User: What surface does this minibinder cover on its target, an exonuclease domain-containing protein from Penicillium?

Target: MELQAAGTICAIAIDCEMVGVRNGRQALAFLSAINFLTGEVLISRYVNPSEEVLDWRYKFSGVTQGIMTSAVASGAAFRTWQEARDKLWEFMDDSTVLVGHSLQYDLEVLGISHAKVVDSAILTAETVYSSIPSTKPLTRNWGLKTLAKDFFGLEHTD

Starting binder: MNWKYFVLAALIYYEETGKKVSPEVKKAFKEVLERIKNGDDNITFKDFLKVMPDEKNRKEFLDLLLEFQASGMVKGLEGFREFVKEQVKAKQ

The predicted pose of the binder on its target:
């Protein structure tokens, strides 16, 4: 019997919003988790930072002190990052694929160690690096033109 | 998060390996590539769901990405974290 039957999800797309705290670190302030295969929103919720916030980073996080204070007072926020982590863990096990961008930062503020990831920053950096870095500037349009040419040929050979 | 990068990665892997993919996934590759060519390249997860609406095809797509990571063209998952940390530092 597989262990995934108890509410575990095959793949979860995650995204975290973060705020600046002491010593140049960041803390989790909002967690989004979506079932990659179904599109179902699993989590979309503020997270009360456990530390004093020195920089809400509103332009990037979308979170102000007022927004967080209201969310906490109304019970709309997770009380701690650990509560957010525990809720996410309810949907996943070791076999779950986490999908995201620059997930090392998301996992760090979630306090999670997880091996099965698909990260667009790594996939595209490895692919883009092997294709783009040269002594001459390259653009994604050059690579995309090559892909488009091959892709149209692929439609014929399909 | 811009989902075009997932689609481009899967397309590159497909082109590099010649793996068979369903017509629906090929259609999704075409649709995203056309959007990018036309300058409409901010692909949200909601946009991705519209381009690839069948759950079966999203599973096929995910498997392509996992195969890409396992192929040795991208370092193992543990090195994955360290590689990404270095790329972020190099950028800013």
């Amino acid at each position: 019997m597989e262990l995934q039957a108890a509410g575990t999800i095959c793949a979860i797309a995650i995204d975290c919003e973060m705020v600046g705290v002491r010593n140049g670190r960041q803390a989790l302030a909002f967690l989004s988790a979506i079932n990659f295969l179904t599109g179902e929103v699993l989590i979309s919720r503020y997270v009360n930072p456990s530390e004093e916030v020195l920089d809400w980073r509103y332009k990037f996080s979308g979170v102000t002190q007022g927004i967080m204070t209201s969310a906490v007072a109304s019970g709309a926020a997770f009380r701690t990052w650990q509560e957010a982590r525990d809720k996410l863990w309810e949907f996943m096990d070791d076999s779950t694929v986490l999908v995201g961008h620059s997930l090392q930062y998301d996992l760090e503020v979630l306090g999670i160690s997880h091996a099965k990831v698909v990260d667009s920053a790594i996939l595209t950096a490895e692919t883009v690096y092997s294709s783009i870095p040269s002594t001459k500037p390259l653009t994604r349009n050059w690579g995309l033109k090559t892909l488009a040419k091959d892709f149209f040929g692929l439609e014929h050979t399909d | 998060m811009n989902w075009k990068y997932f689609v481009l990665a899967a397309l590159i892997y497909y082109e590099e390996t010649g793996k068979k993919v369903s017509p629906e996934v090929k259609k999704a590759f075409k649709e995203v590539l056309e959007r990018i060519k036309n300058g409409d390249d901010n692909i949200t997860f909601k946009d991705f769901l519209k381009v690839m609406p069948d759950e079966k095809n999203r599973k096929e797509f995910l498997d392509l990405l996992l195969e890409f990571q396992a192929s040795g063209m991208v370092k193992g998952l543990e090195g994955f974290r360290e590689f990404v940390k270095e790329q972020v530092k190099a950028k800013q």

Expert: It covers a broad, mostly hydrophobic surface: the target's loop at Phe36 and Leu37, strands carrying Val97, Val99 and Val118, and helices bearing Leu123, Leu147 and Phe151. Every structure and change in binding here is computed, not measured.

User: Weaker or stronger: the binder with L11V/E15D/K59N?

Expert: Weaker, by prediction. In the binder's first helix, Leu11 rests against the target's Leu147 and Phe151, and the shorter valine loses both. Asp15 escapes Glu15's like-charge encounter with target Asp150, but Asn59 only grazes target Leu37 and the binder shifts. Lost reach may be the cost. The starting binder remains the working design.

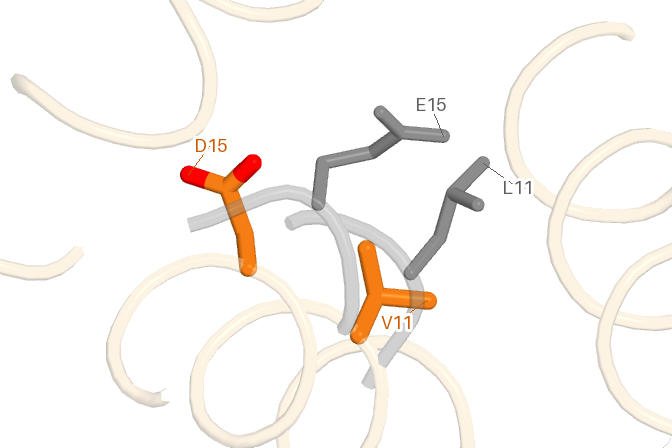
E15D and L11V, with old side chains in gray overlaid on the new pose and new ones in orange; target residues would be blue, but none is near enough. The close-ups each come from a single predicted structure, whose polar contacts are dashed; the text follows the consensus of the predictions, so the two can differ.

User: Is the A9F/L11Y/L62D variant predicted to bind more strongly?

Expert: No, it appears to bind far more weakly, with no reliable placement. The binder's Ala9, Leu11 and Leu62 normally meet target Leu123, Phe151 and Phe36, respectively. The new rings may crowd the interface, or aspartate may put a charge against nonpolar surface.

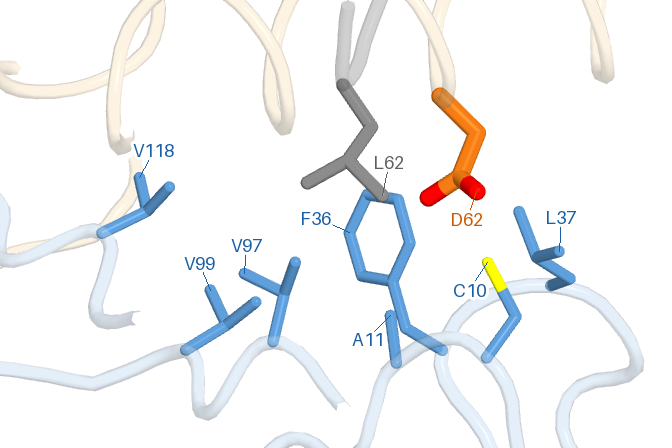
L62D overlaid on the earlier pose, near target Phe36, Leu37 and Val97.

User: Would ordering L8I/L49Y/L62K give me a better binder?

Expert: No, a much worse one is predicted. It docks differently, and none of the new residues holds a contact. The binder's Leu8 and Leu49 only skim the target, so I suspect the charge replacing Leu62, in the fourth helix beside target Phe36.

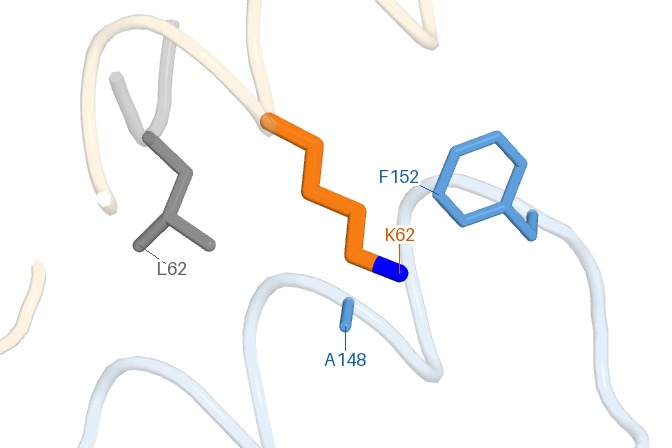
L62K with the old binder overlaid on the new pose, near target Ala148 and Phe152.

User: How does L8V/I36A/V74I affect the favourability of binding?

Expert: It goes down in the model. The binder's loop residue Ile74 sits more closely against target Ile122 and Leu123, but Val8 has no lasting contact and Ala36 loses target Leu144. As the binder shifts, its second helix also loses contacts with target Phe151, which may outweigh the gain.

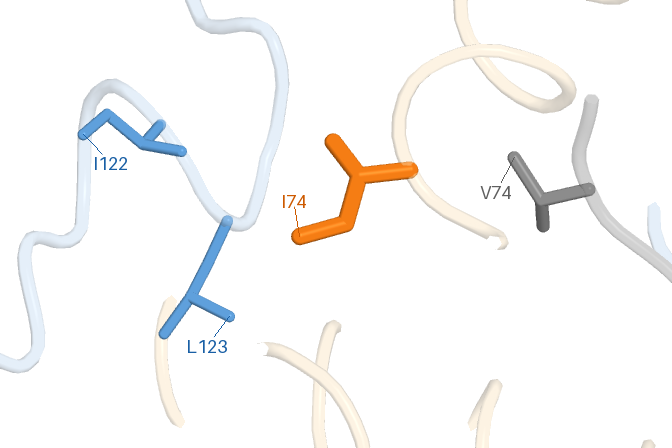
V74I with the old binder overlaid on the new pose, beside target Ile122 and Leu123.

User: Does F6Y/R58Y/L65Y enhance binding?

Expert: No, it greatly reduces predicted binding. The binder's Tyr6 and Tyr65 gain hydrogen bonds to the target's backbone, but Tyr6 loses target Leu123, and Tyr58 lacks Arg58's bond to the backbone of target Leu37. The pose moves too. Perhaps the new bonds don't repay the cost of burying hydroxyls.

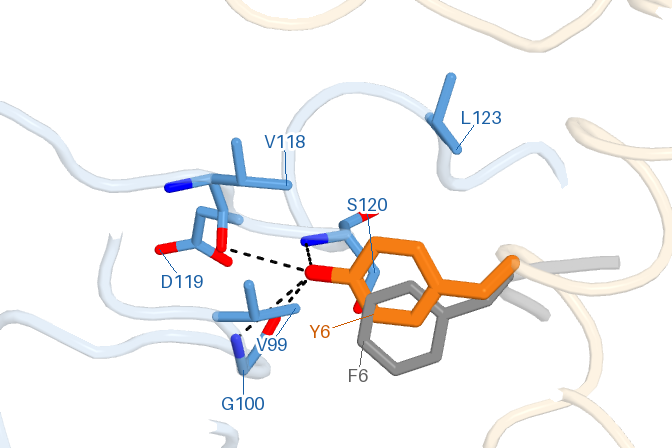
F6Y among target Val99, Gly100, Val118, Ser120 and Leu123.

User: What would you expect from K30I/R58E/R81E?

Expert: Expect much weaker binding, likely, as no convincing complex emerges. Isoleucine cannot keep binder Lys30's salt bridge to target Glu155, and glutamate cannot donate Arg58's hydrogen bond. Binder Arg81 has no stable contact to lose, though all three substitutions remove positive charge.

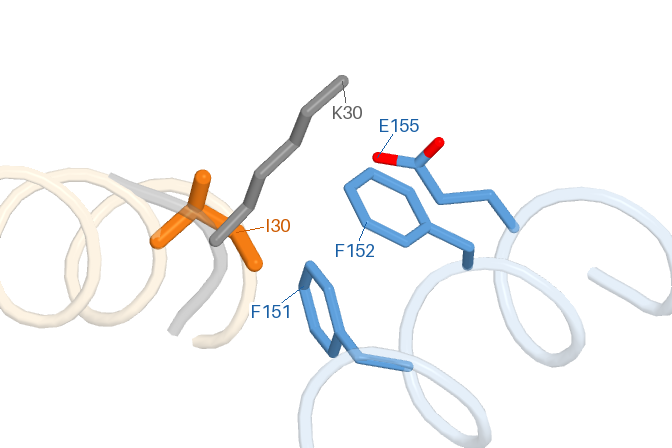
K30I overlaid on the earlier pose, near target Phe151, Phe152 and Glu155.

User: Weaker or stronger with L11I/K59R/L62Q?

Expert: Neither, the prediction says, so the working design stands. Despite a shift, the binder's Ile11 keeps target Leu147 and Phe151, Arg59 keeps Leu37, and Gln62 lies against Phe36 and Val97. Position 62 seems to accept a neutral polar group more readily than a charge.

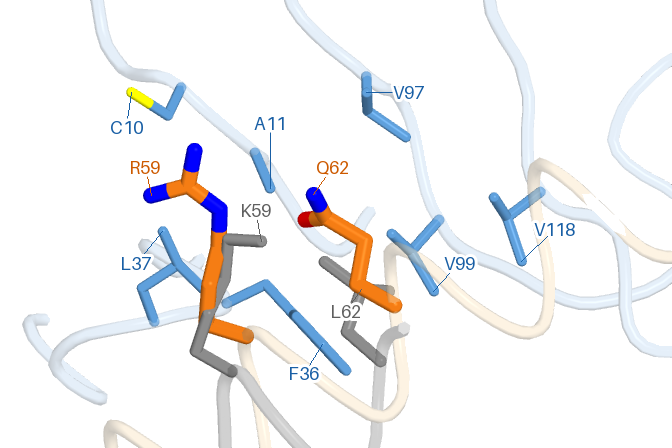
L62Q and K59R near target Phe36, Leu37 and Val97.

User: Is E34M/F45L/V74A predicted to bind more strongly?

Expert: Yes, it appears to, and it becomes the working design. The binder's Met34 keeps target Phe152, Leu45 in the third helix keeps Ile34 and Phe36, and Ala74 settles against Leu123. Methionine plausibly suits an aromatic neighbour better than glutamate does, but no substitution is tested alone.

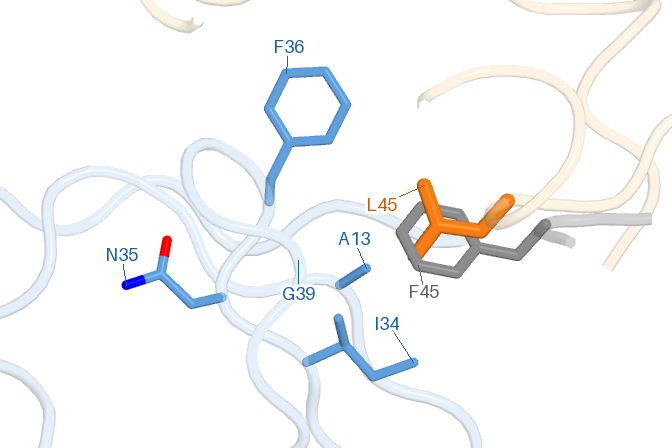
F45L beside target Ala13, Ile34 and Phe36.

User: Would L11A/F29L/L49I give me a better binder than I have now?

Expert: No, a worse one, as modelled. The binder's Ala11 retains target Phe151 but loses Leu147. Leu29 still meets target Phe151, and Ile49 stays peripheral. As with valine, a smaller side chain at 11 may be responsible.

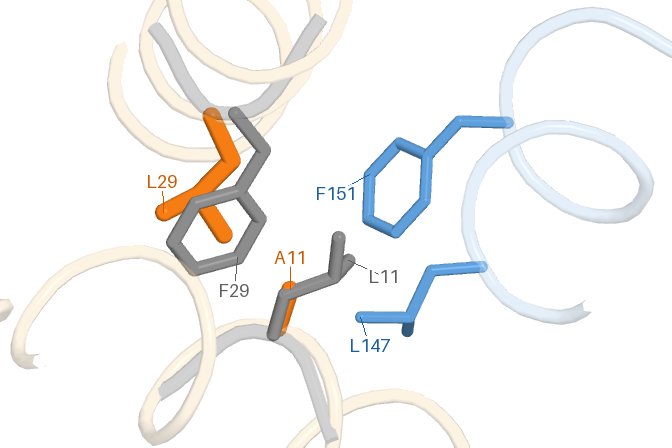
L11A and F29L beside target Leu147 and Phe151.

User: What does L8K/A9V/L66M do to the favourability of binding?

Expert: The computed favourability falls. The binder's Lys8 reaches target Leu147 and Met66 keeps Val97 and Val118, but the pose shifts, and both Val9 and Phe6 lose target Leu123. Position 9 may have little room beyond alanine.

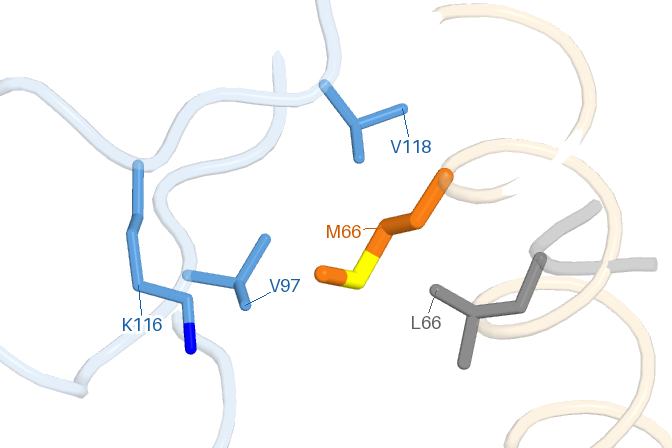
L66M with the old binder overlaid on the new pose, near target Val97, Lys116 and Val118.

User: Does I12V/E31Q/L33V enhance binding?

Expert: No, predicted binding is essentially unaltered, so nothing carries forward. The binder's Val12 keeps target Trp142 while losing Leu147, Val33 trades target Leu147 and Phe151 for Ala148 and Phe152, and position 31 stays out of contact. These smaller hydrophobic side chains seem adequate.

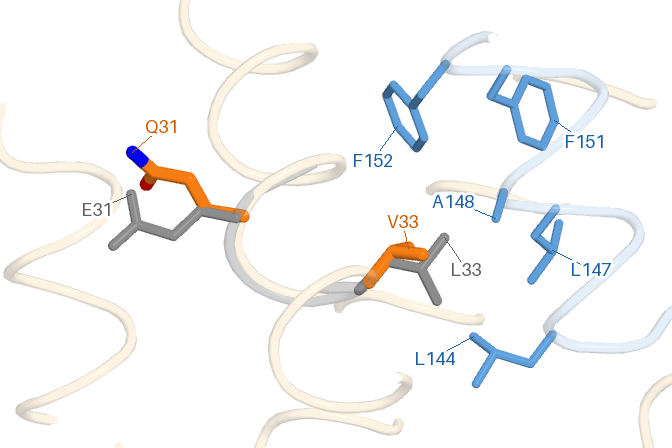
L33V and E31Q near target Leu147, Ala148, Phe151 and Phe152.

User: What should I expect from Y5F/F29L/G76N?

Expert: Expect stronger binding, probably; this becomes the working design. The binder's Phe5 meets target Thr124 as tyrosine did, Leu29 lets go of target Phe151, and Asn76 brushes the target's loop around Lys136. Binder Phe61 and Leu62 gain target Phe36 and Val118, respectively, but the contacts don't clearly explain the improvement. F29L also appears in a variant predicted weaker, so it cannot simply take the credit.

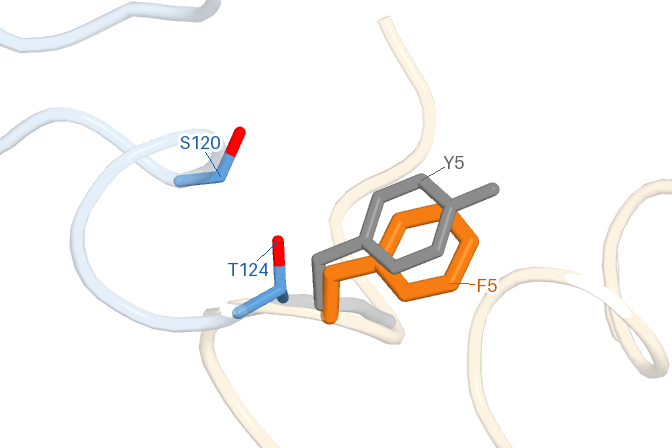
Y5F beside target Ser120 and Thr124.

User: Weaker or stronger with Y14L/L45S/N76F?

Expert: Weaker, in the prediction. The binder's Leu14 keeps target Phe151, and Phe76 finds no partner. Ser45 loses target Phe36 and hardly reaches Ile34. Phenylalanine and leucine cover both, so serine is probably too small and polar here.

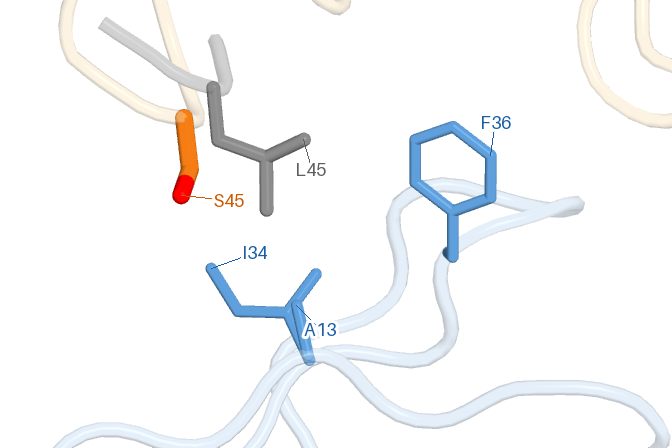
L45S near target Ala13, Ile34 and Phe36.

User: Is R58L/L66K/F83L predicted to bind more strongly?

Expert: No, it appears far weaker, and its position on the target is uncertain. Leucine cannot make binder Arg58's bond to target Leu37, lysine brings charge toward target Val97 and Val118, and the fifth helix loses the ring resting on target Gly143 and Leu144. Any of these could matter.

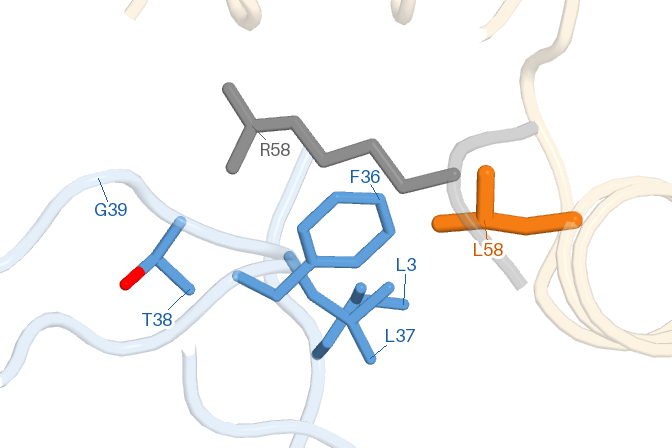
R58L overlaid on the earlier pose, near target Phe36, Leu37 and Thr38.

User: Would ordering F68D/L77V/R81N get me a better binder?

Expert: No, the model gives a much worse one. The binder's Asp68 gains a salt bridge to target Arg140 and a hydrogen bond to Trp142, but in a shifted pose where positions 6, 9 and 68 all lose target Leu123. Val77 loses target Leu138, and Asn81 has no steady partner. The polar gains apparently cannot replace that hydrophobic cover.

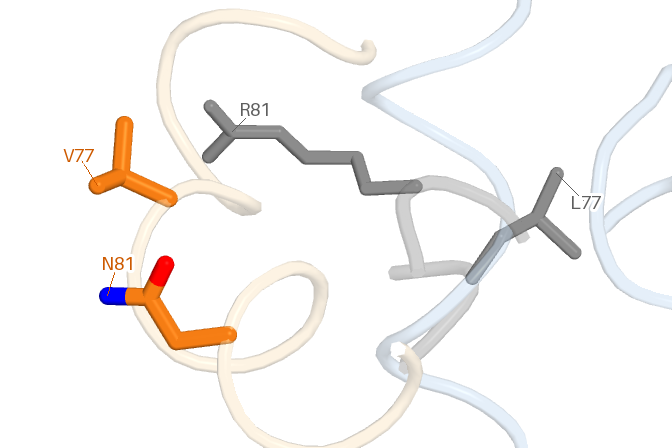
R81N and L77V with the old binder overlaid on the new pose, and no target residue close enough to draw.

User: How is the favourability of binding affected by E16P/L33F/L77M?

Expert: It is predicted to stay about level, so the working design holds. The binder's Pro16 gives up hydrogen bonds to target Thr139 and Trp142, and Met77 loses target Leu138. In the shifted pose, Phe33 fits against target Leu144, Ala148 and Phe152, which may compensate.

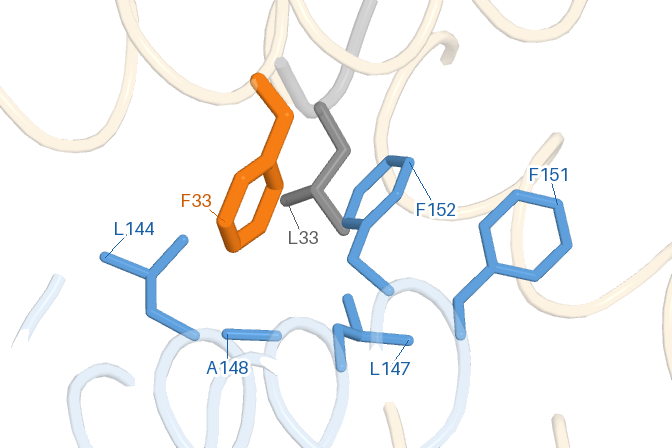
L33F among target Leu144, Ala148 and Phe152.

User: Does L8F/I12L/V84I enhance binding?

Expert: No, computed binding is much the same, and these are not kept. The binder's Phe8 only grazes target Leu144, while Leu12 and Ile84 keep target Trp142 and Thr124, respectively. Similar chemistry seems to do a similar job.

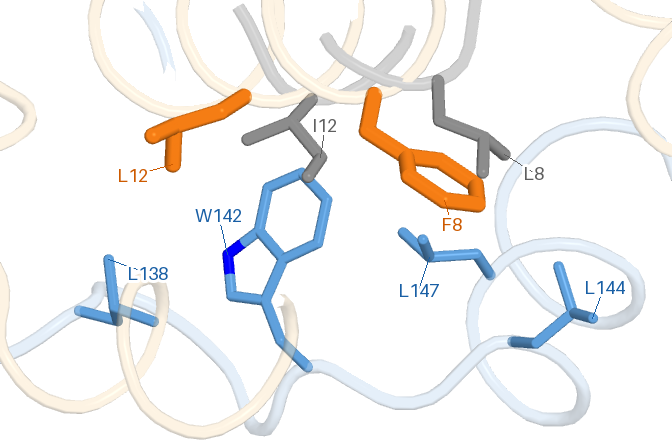
I12L and L8F near target Trp142, Leu144 and Leu147.

User: What would you expect from L8R/E16D/F80M?

Expert: Expect weaker binding, likely. The binder's Arg8 has no stable contact, Asp16 loses the bonds to target Thr139 and Trp142, and Met80 moves from target Thr124 to Tyr129. The binder slides, pulling its Leu11 and Tyr14 off target Phe151. The Pro16 variant loses the same bonds without a predicted penalty, so that loss may not be the cause.

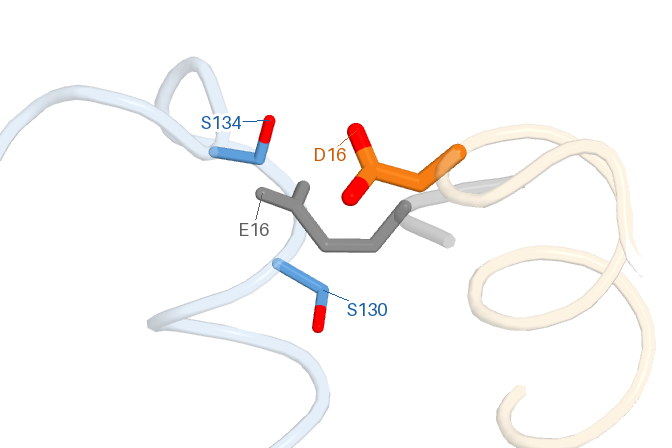
E16D with the old binder overlaid on the new pose, near target Ser130 and Ser134.

User: Which design comes out best overall?

Expert: The one carrying Y5F/F29L/E34M/F45L/V74A/G76N, which has a confidently modelled interface and is predicted to bind better than the start.

Its sequence: MNWKFFVLAALIYYEETGKKVSPEVKKALKEVLMRIKNGDDNITLKDFLKVMPDEKNRKEFLDLLLEFQASGMAKNLEGFREFVKEQVKAKQ

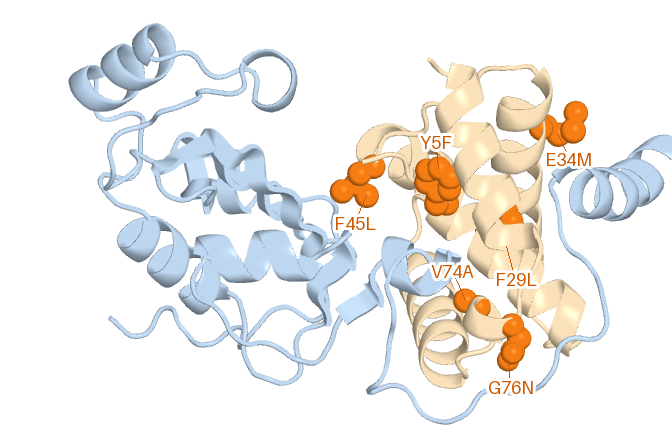
The whole final complex, with the target pale blue, the binder pale orange and side chains that differ from the start as orange spheres.

User: What does this target want from a binder?

Expert: The predictions favor broad hydrophobic cover, though grouped substitutions make each assignment an inference. On the binder, keep Phe6 against target Val99, Val118 and Leu123, with a small Ala9 and aromatic Phe68 also covering Leu123. Use leucine or isoleucine at 11 for target Phe151, leucine or phenylalanine at 45 for Ile34 and Phe36, and leucines at 65 and 66 for Val118. Keep Arg58, which bonds to the backbone of target Leu37; every variant replacing it is predicted to be far weaker.

Binder positions 12 and 33 appear to accept hydrophobic side chains of different sizes. Avoid charges at 8, 62, 66 and 68, small residues at 11 and 45, and new polar contacts that cost the binder its cover of target Leu123 or Phe151.